Mutating a minibinder against Escherichia coli acetyltransferase YpeA

Target, YpeA: MEIRVFRQEDFEEVITLWERCDLLRPWNDPEMDIERKMNHDVSLFLVAEVNGDVVGTVMGGYDGHRGSAYYLGVHPEFRGRGIANALLNRLEKKLIARGCPKIQINVPEDNDMVLGMYERLGYEHADVLSLGKRLIEDEEY

Starting binder: MPLTKEQRGYLHQFLRRLRRSEKGQAFIERQRAAAPSEEAFERTMYAAYLIYRENGKAFLASL

Backbone model:
Amino acid sequence: MEIRVFRQEDFEEVITLWERCDLLRPWNDPEMDIERKMNHDVSLFLVAEVNGDVVGTVMGGYDGHRGSAYYLGVHPEFRGRGIANALLNRLEKKLIARGCPKIQINVPEDNDMVLGMYERLGYEHADVLSLGKRLIEDEEY
Amino acid sequence: MPLTKEQRGYLHQFLRRLRRSEKGQAFIERQRAAAPSEEAFERTMYAAYLIYRENGKAFLASL
């Protein structure tokens, strides 16, 4: 298994992986999300590769204040091998190297398995409300 | 049966993705030409989306 930075040639394979991981919703525009990420800073957008196949991703970020992680997914046939842990550990090391003091993530409340994974990695529940506002409308379905 | 609003959203996203390549565009054109109606086209393409969702790498290689 190799963890590396996303490359343009991974584009379609990453999208198909996200579909297989059920990470996409009808209102998402994953192609544009990748393009925006590449135009901003791709260095924390990591993929896990096994035998030439992309089997995991994390779209990490650092805005100068906090680290972030989006699009964390592992192919179902490759789960249980510590791939998600390896992706997050690599992202955390890269964030630490940049002087980032804290990473924050959002997890669906009803996903006990994912919550348990993050807890084992030292993540703690934040006693805050998460609020969002759409600034650019996606294409309607 | 017509697609639900949610299903149409997934279909629209899939069609946009296919249009990014010549093979994807040709696939859309073949399915549209074979469809007896717009509803039949949409149902055929939604079925293709479900196959793509399960194994997208293999699906794209088969186009």
């Amino acid at each position: 298994m190799e963890i590396r930075v996303f490359r343009q040639e991974d584009f379609e394979e990453v999208i198909t992986l996200w579909e297989r991981c059920d990470l996409l919703r009808p209102w998402n525009d994953p192609e544009m999300d990748i393009e925006r990420k590449m135009n901003h800073d791709v260095s924390l957008f990591l993929v896990a590769e096994v035998n030439g196949d992309v089997v995991g991703t994390v779209m990490g970020g650092y805005d100068g204040h906090r680290g972030s992680a989006y699009y964390l997914g592992v192919h179902p046939e490759f789960r249980g091998r510590g791939i998600a842990n390896a992706l997050l550990n690599r992202l955390e090391k890269k964030l630490i190297a940049r002087g980032c003091p804290k990473i924050q993530i959002n997890v669906p409340e009803d996903n006990d398995m994912v919550l348990g994974m993050y807890e084992r990695l030292g993540y703690e529940h934040a006693d805050v409300l998460s609020l969002g506002k759409r600034l650019i409308e996606d294409e309607e379905y | 049966m017509p697609l639900t609003k949610e299903q149409r959203g997934y279909l629209h996203q899939f069609l946009r993705r296919l249009r990014r390549s010549e093979k994807g565009q040709a696939f859309i054109e073949r399915q549209r030409a074979a469809a007896p109606s717009e509803e039949a086209f949409e149902r055929t393409m939604y079925a293709a989306y479900l196959i793509y969702r399960e194994n997208g790498k293999a699906f794209l290689a088969s186009l």

All structures and effects on binding here are a prediction model's plausible guesses, and none is measured.

1. Q: What does R16K/R17A/E54K do to the starting binder, the first template? A: The result is expected to be a far weaker binder. In the template's helix 1, Arg16 forms salt bridges with target Asp29 and Glu139, and Arg17 with target Glu19 and Glu31. In helix 3, the Glu54 backbone hydrogen-bonds to target Arg20. The mutant has no reliable placement, so no single mutation can be blamed.

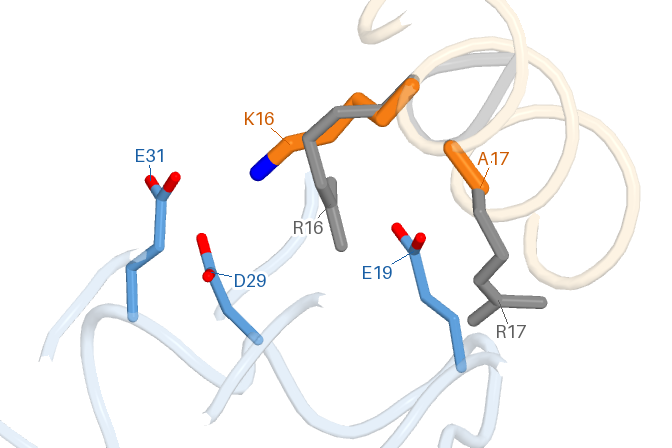
R17A and R16K near target Glu19, Asp29 and Glu31, with the old binder overlaid on the new pose, old side chains gray, new ones orange and target residues blue. Dashes in these pictures mark polar contacts in a single prediction; the text counts only contacts that most of the models share.

2. Q: How does R16K/R17F fare? A: It too is expected to bind far more weakly, and its position is uncertain. Phenylalanine could in principle replace binder Arg17's packing against target Ile15, but it cannot pair with the surrounding glutamates. Lost charge is a plausible cause, though the mutations are not separated here.

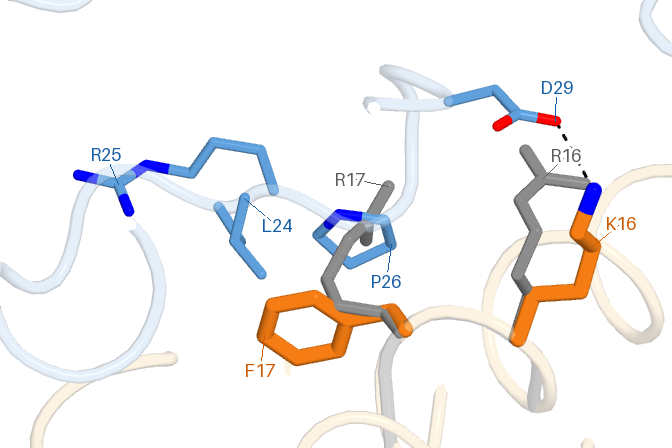
R17F and R16K with target Leu24, Arg25, Pro26 and Asp29, the old binder overlaid on the new pose.

3. Q: What follows from G9L/L60H, in helices 1 and 4? A: A much weaker binder is expected. The template's Gly9 only grazes target Pro26 and Tyr141, while its Leu60 rests against target Glu12. Leucine may crowd the first site, or polar histidine may pack poorly at the second, but the mutant's pose is too uncertain to tell.

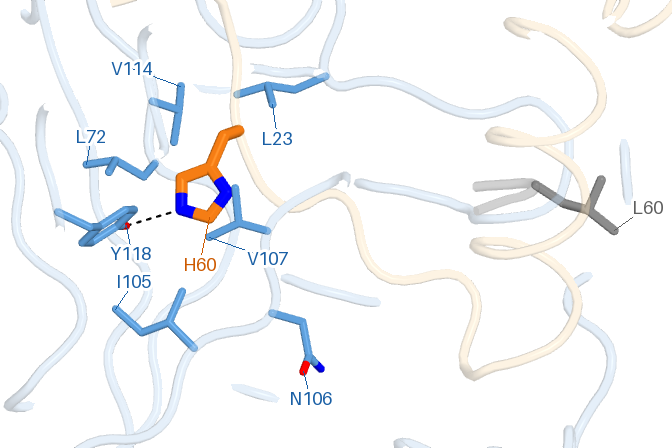
L60H with target Leu23, Leu72, Ile105, Asn106, Val107, Val114 and Tyr118, the old binder overlaid on the new pose.

4. Q: What about H12F/K57R, in the same helices? A: Predicted binding is far weaker, with no dependable pose. In the template, His12 lightly touches target Glu140, and Lys57 forms salt bridges with target Glu13 and Asp53. Arginine keeps that charge, so the trouble may be its larger head group, the loss of histidine's polar ring, or both.

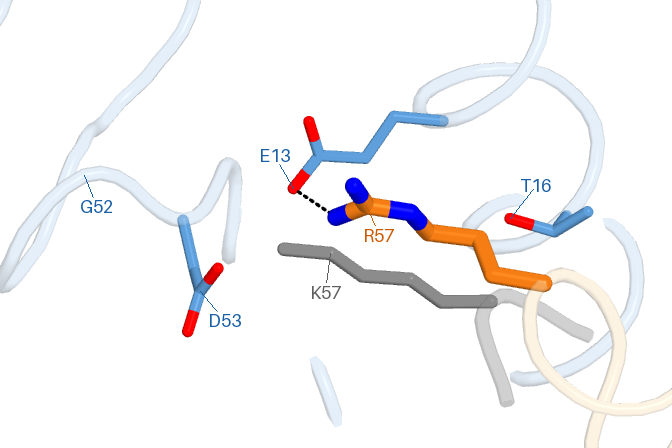
K57R beside target Glu13, Thr16, Gly52 and Asp53.

5. Q: What does R16K do alone? A: This design is expected to be a stronger binder and becomes the template. Binder Lys16 keeps the salt bridges to target Asp29 and Glu139, while binder Gln13 loses its hydrogen bond to the target Arg25 backbone. These contacts do not explain the gain. The result does shift suspicion in rounds 1 and 2 toward the other mutations, especially the replacement of Arg17.

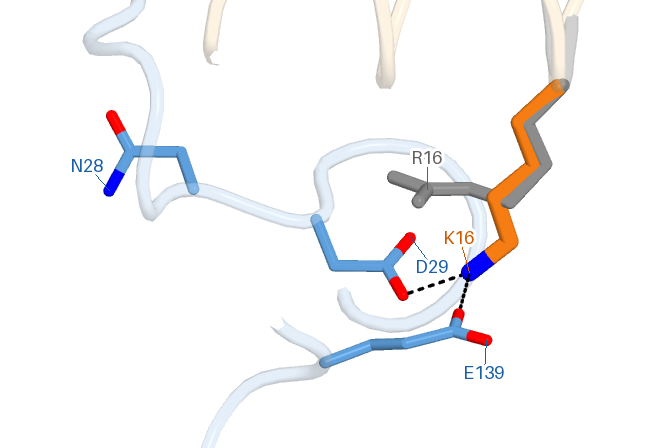
R16K beside target Asn28, Asp29 and Glu139.

6. Q: How does the new template respond to R17A/R53Y? A: The mutant is expected to be a far weaker binder and cannot be placed with confidence. Alanine lacks the reach and charge that link binder Arg17 to target Glu19 and Glu31. Tyrosine removes another positive charge in helix 3, where Arg53 lies against target Glu19. Either loss could matter on this acidic surface.

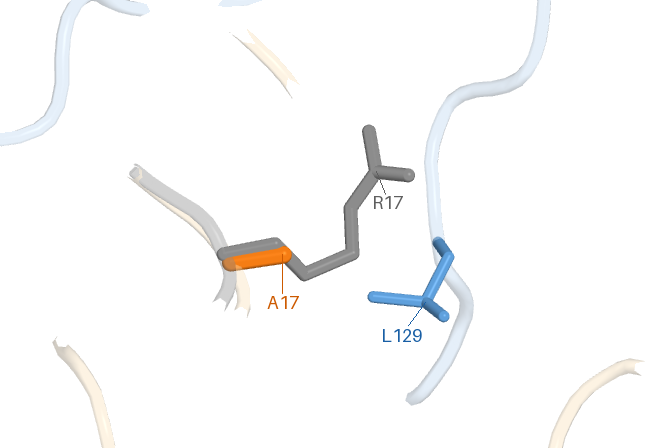
R17A with target Leu129, the old binder overlaid on the new pose.

7. Q: What is the effect of Q13I, in helix 1? A: Much weaker binding is expected. The template's Gln13 hydrogen-bonds to the backbone of target Asn28, which isoleucine's branched hydrocarbon side chain cannot do. No trustworthy pose emerges, but this lone mutation suggests that the amide helps anchor the binder to the target loop.

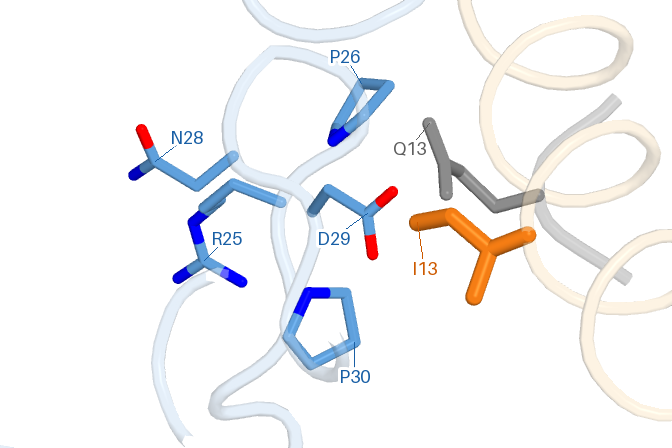
Q13I beside target Arg25, Pro26, Asn28, Asp29 and Pro30.

8. Q: What comes of Y49R/I51R, in helix 3? A: Predicted binding is about the same, and the template stays. Binder Tyr49's hydrogen bond and packing with target Glu19 give way to a salt bridge, while position 51 has no lasting target contact in either form. Binder Lys5, Glu6 and Tyr10 gain contacts with target Tyr141, Arg25 and Leu24 respectively, but binder Lys57 lets go of target Glu13. The gains and losses may cancel.

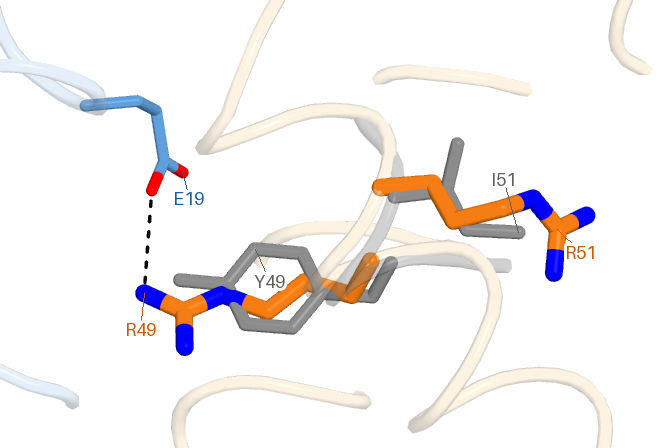
Y49R and I51R with target Glu19.

9. Q: How does E6D/E42Q/Y49R compare with the template? A: It is expected to be a stronger binder, and all three mutations carry forward. Binder Arg49 again pairs with target Glu19, and Asp6 settles against target Pro26, which Glu6 only brushes. Position 42 stays off the interface. Binder Tyr10 gains a hydrogen bond to the target backbone at Leu24, as does Gln13 at Arg25 and Pro26, while Lys57 loses packing against target Glu13. A closer fit to the loop may explain the gain, but no mutation earns sole credit.

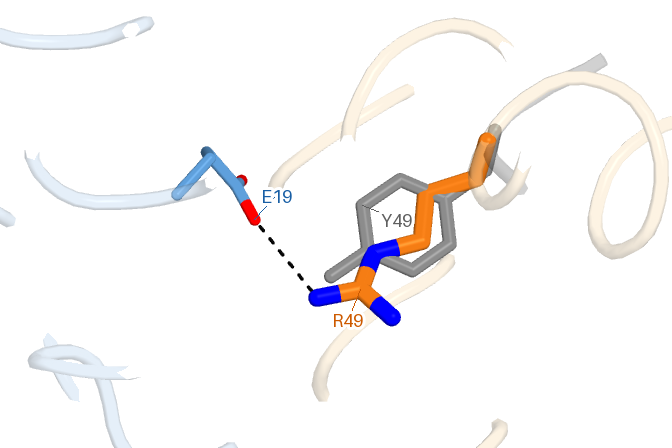
Y49R beside target Glu19.

10. Q: What happens with R19E/Q25R, in the binder's helices 1 and 2? A: Stronger binding is expected, and this becomes the template. Neither position holds a persistent contact with the target before or after, so the contacts offer no explanation. An indirect effect on the binder's own helices or charge distribution is possible.

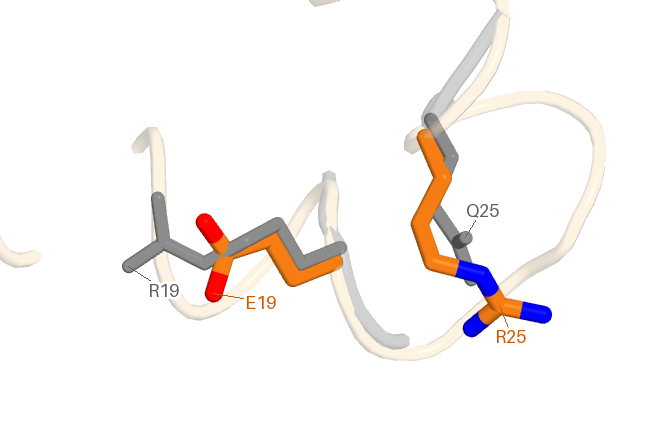
R19E and Q25R, with no target residue near enough to draw.

11. Q: What does D6E/G9A/E19R do in helix 1? A: It gives what is expected to be a far weaker binder. Position 6 leaves target Pro26, against which binder Ala9 and Gln13 now pack, and binder Arg19 just reaches target Tyr141. Despite further new packing, binder Tyr10 loses its hold on target Leu24, and His12 its hydrogen bond to target Glu139. The added methyl group may displace the loop, but the two reversions could also be responsible.

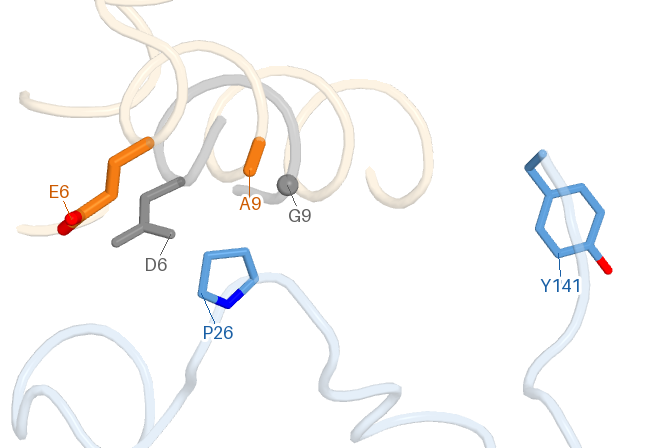
G9A and D6E with target Pro26 and Tyr141.

12. Q: Where does R53Y/K57T lead? A: The expectation is a much weaker binder, with no settled pose. In the current template, Arg53 forms a salt bridge with target Asp22, although it lies near the like-charged target Arg20. Binder Lys57 pairs with target Glu13 and Asp53. Neutral replacements forfeit these attractions, which may outweigh any relief from repulsion.

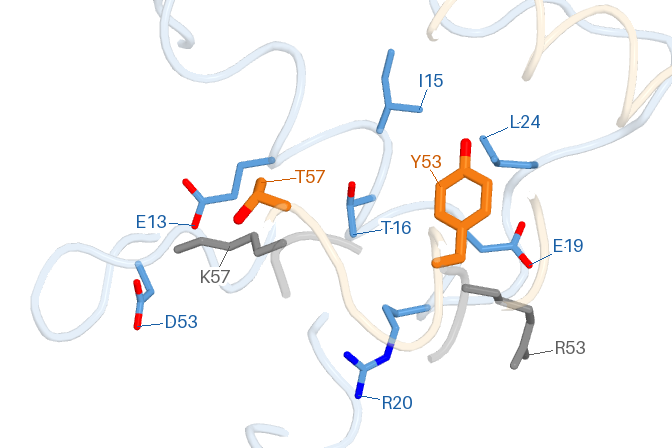
R53Y and K57T with target Glu13, Ile15, Thr16, Glu19, Arg20, Leu24 and Asp53.

13. Q: How does K57V fare by itself? A: It is expected to bind far more weakly. Valine nestles against target Glu12 and Glu13 but cannot keep lysine's salt bridges to Glu13 and Asp53. Binder Arg17 also shifts, leaving target Ile15, Glu19 and Glu31 for Phe11 and Glu12. Lysine in helix 4 may therefore help align the wider interface.

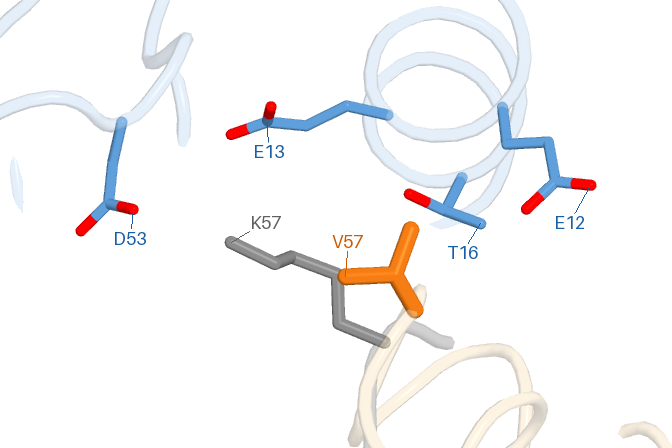
K57V beside target Glu12, Glu13, Thr16 and Asp53.

14. Q: What results from K16Y? A: A far weaker binder is expected. Tyrosine lies against target Glu31 and Tyr141, giving up lysine's salt bridges to Asp29 and Glu139. Binder His12 also loses its hydrogen bond to target Glu139, and binder Arg20 its packing against target Phe11 and Glu31. Aromatic contact seems a poor substitute for the charge that lysine or arginine supplies here.

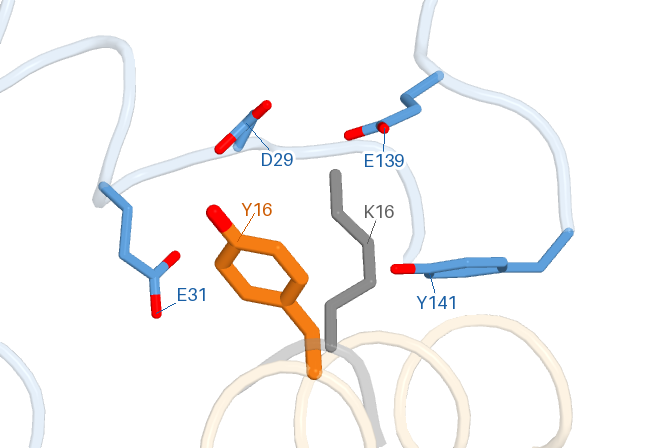
K16Y beside target Asp29, Glu31, Glu139 and Tyr141.

15. Q: What does Q13Y do? A: Binding is predicted to be much weaker. Tyrosine presses against target Trp27, Asn28, Asp29 and Glu139 but loses glutamine's hydrogen bonds to the backbone of Arg25, Pro26 and Asn28. Target Glu31 swaps its salt bridge from binder Arg17 to binder Arg20, and binder Tyr10 stops packing against target Leu24. As with isoleucine, the likely lesson is that packing cannot replace a well-placed amide.

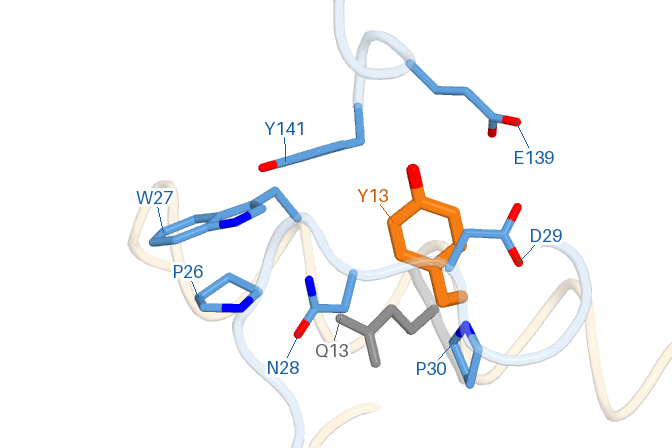
Q13Y beside target Pro26, Trp27, Asn28, Asp29, Pro30, Glu139 and Tyr141.

The best design is the template from round 10, carrying E6D/R16K/R19E/Q25R/E42Q/Y49R. It is expected to be a far stronger binder than the start, and its interface is modelled with moderate confidence.

Final binder: MPLTKDQRGYLHQFLKRLERSEKGRAFIERQRAAAPSEEAFQRTMYAARLIYRENGKAFLASL

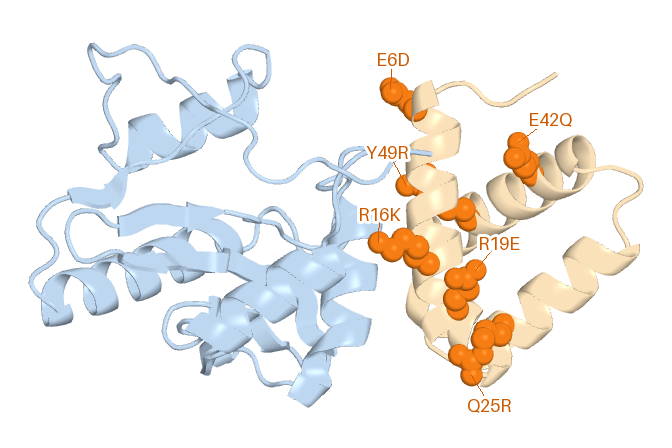
The final complex, with the target pale blue, the binder pale orange and side chains that differ from the start as orange spheres.

The predictions favor a binder that meets YpeA's acidic surface with long, positive side chains. In helix 1, position 16 pairs with target Asp29 and Glu139, with lysine preferred over arginine. Binder Arg17 pairs with target Glu19 and Glu31, and binder Arg20 with target Glu35. In helices 3 and 4, Arg49 meets target Glu19, Arg53 meets target Asp22, and Lys57 meets target Glu13 and Asp53.

They also favor hydrogen bonds from binder Gln13 and Tyr10 to the backbone of the target loop from Leu24 to Asn28, and from His12 to target Glu139. Packing completes the modelled interface: binder Asp6 on target Pro26, Arg8 on target Tyr141, Tyr52 on target Thr16 and Glu19, and Leu60 on target Glu12.

The clearest thing to avoid is trading binder Gln13, Lys16 or Lys57 for a hydrophobic or aromatic residue, since each such single mutation tried sharply weakens predicted binding. Binder Gly9, His12, Arg17, Arg53 and Leu60 also seem worth keeping, though that evidence comes only from combined mutations.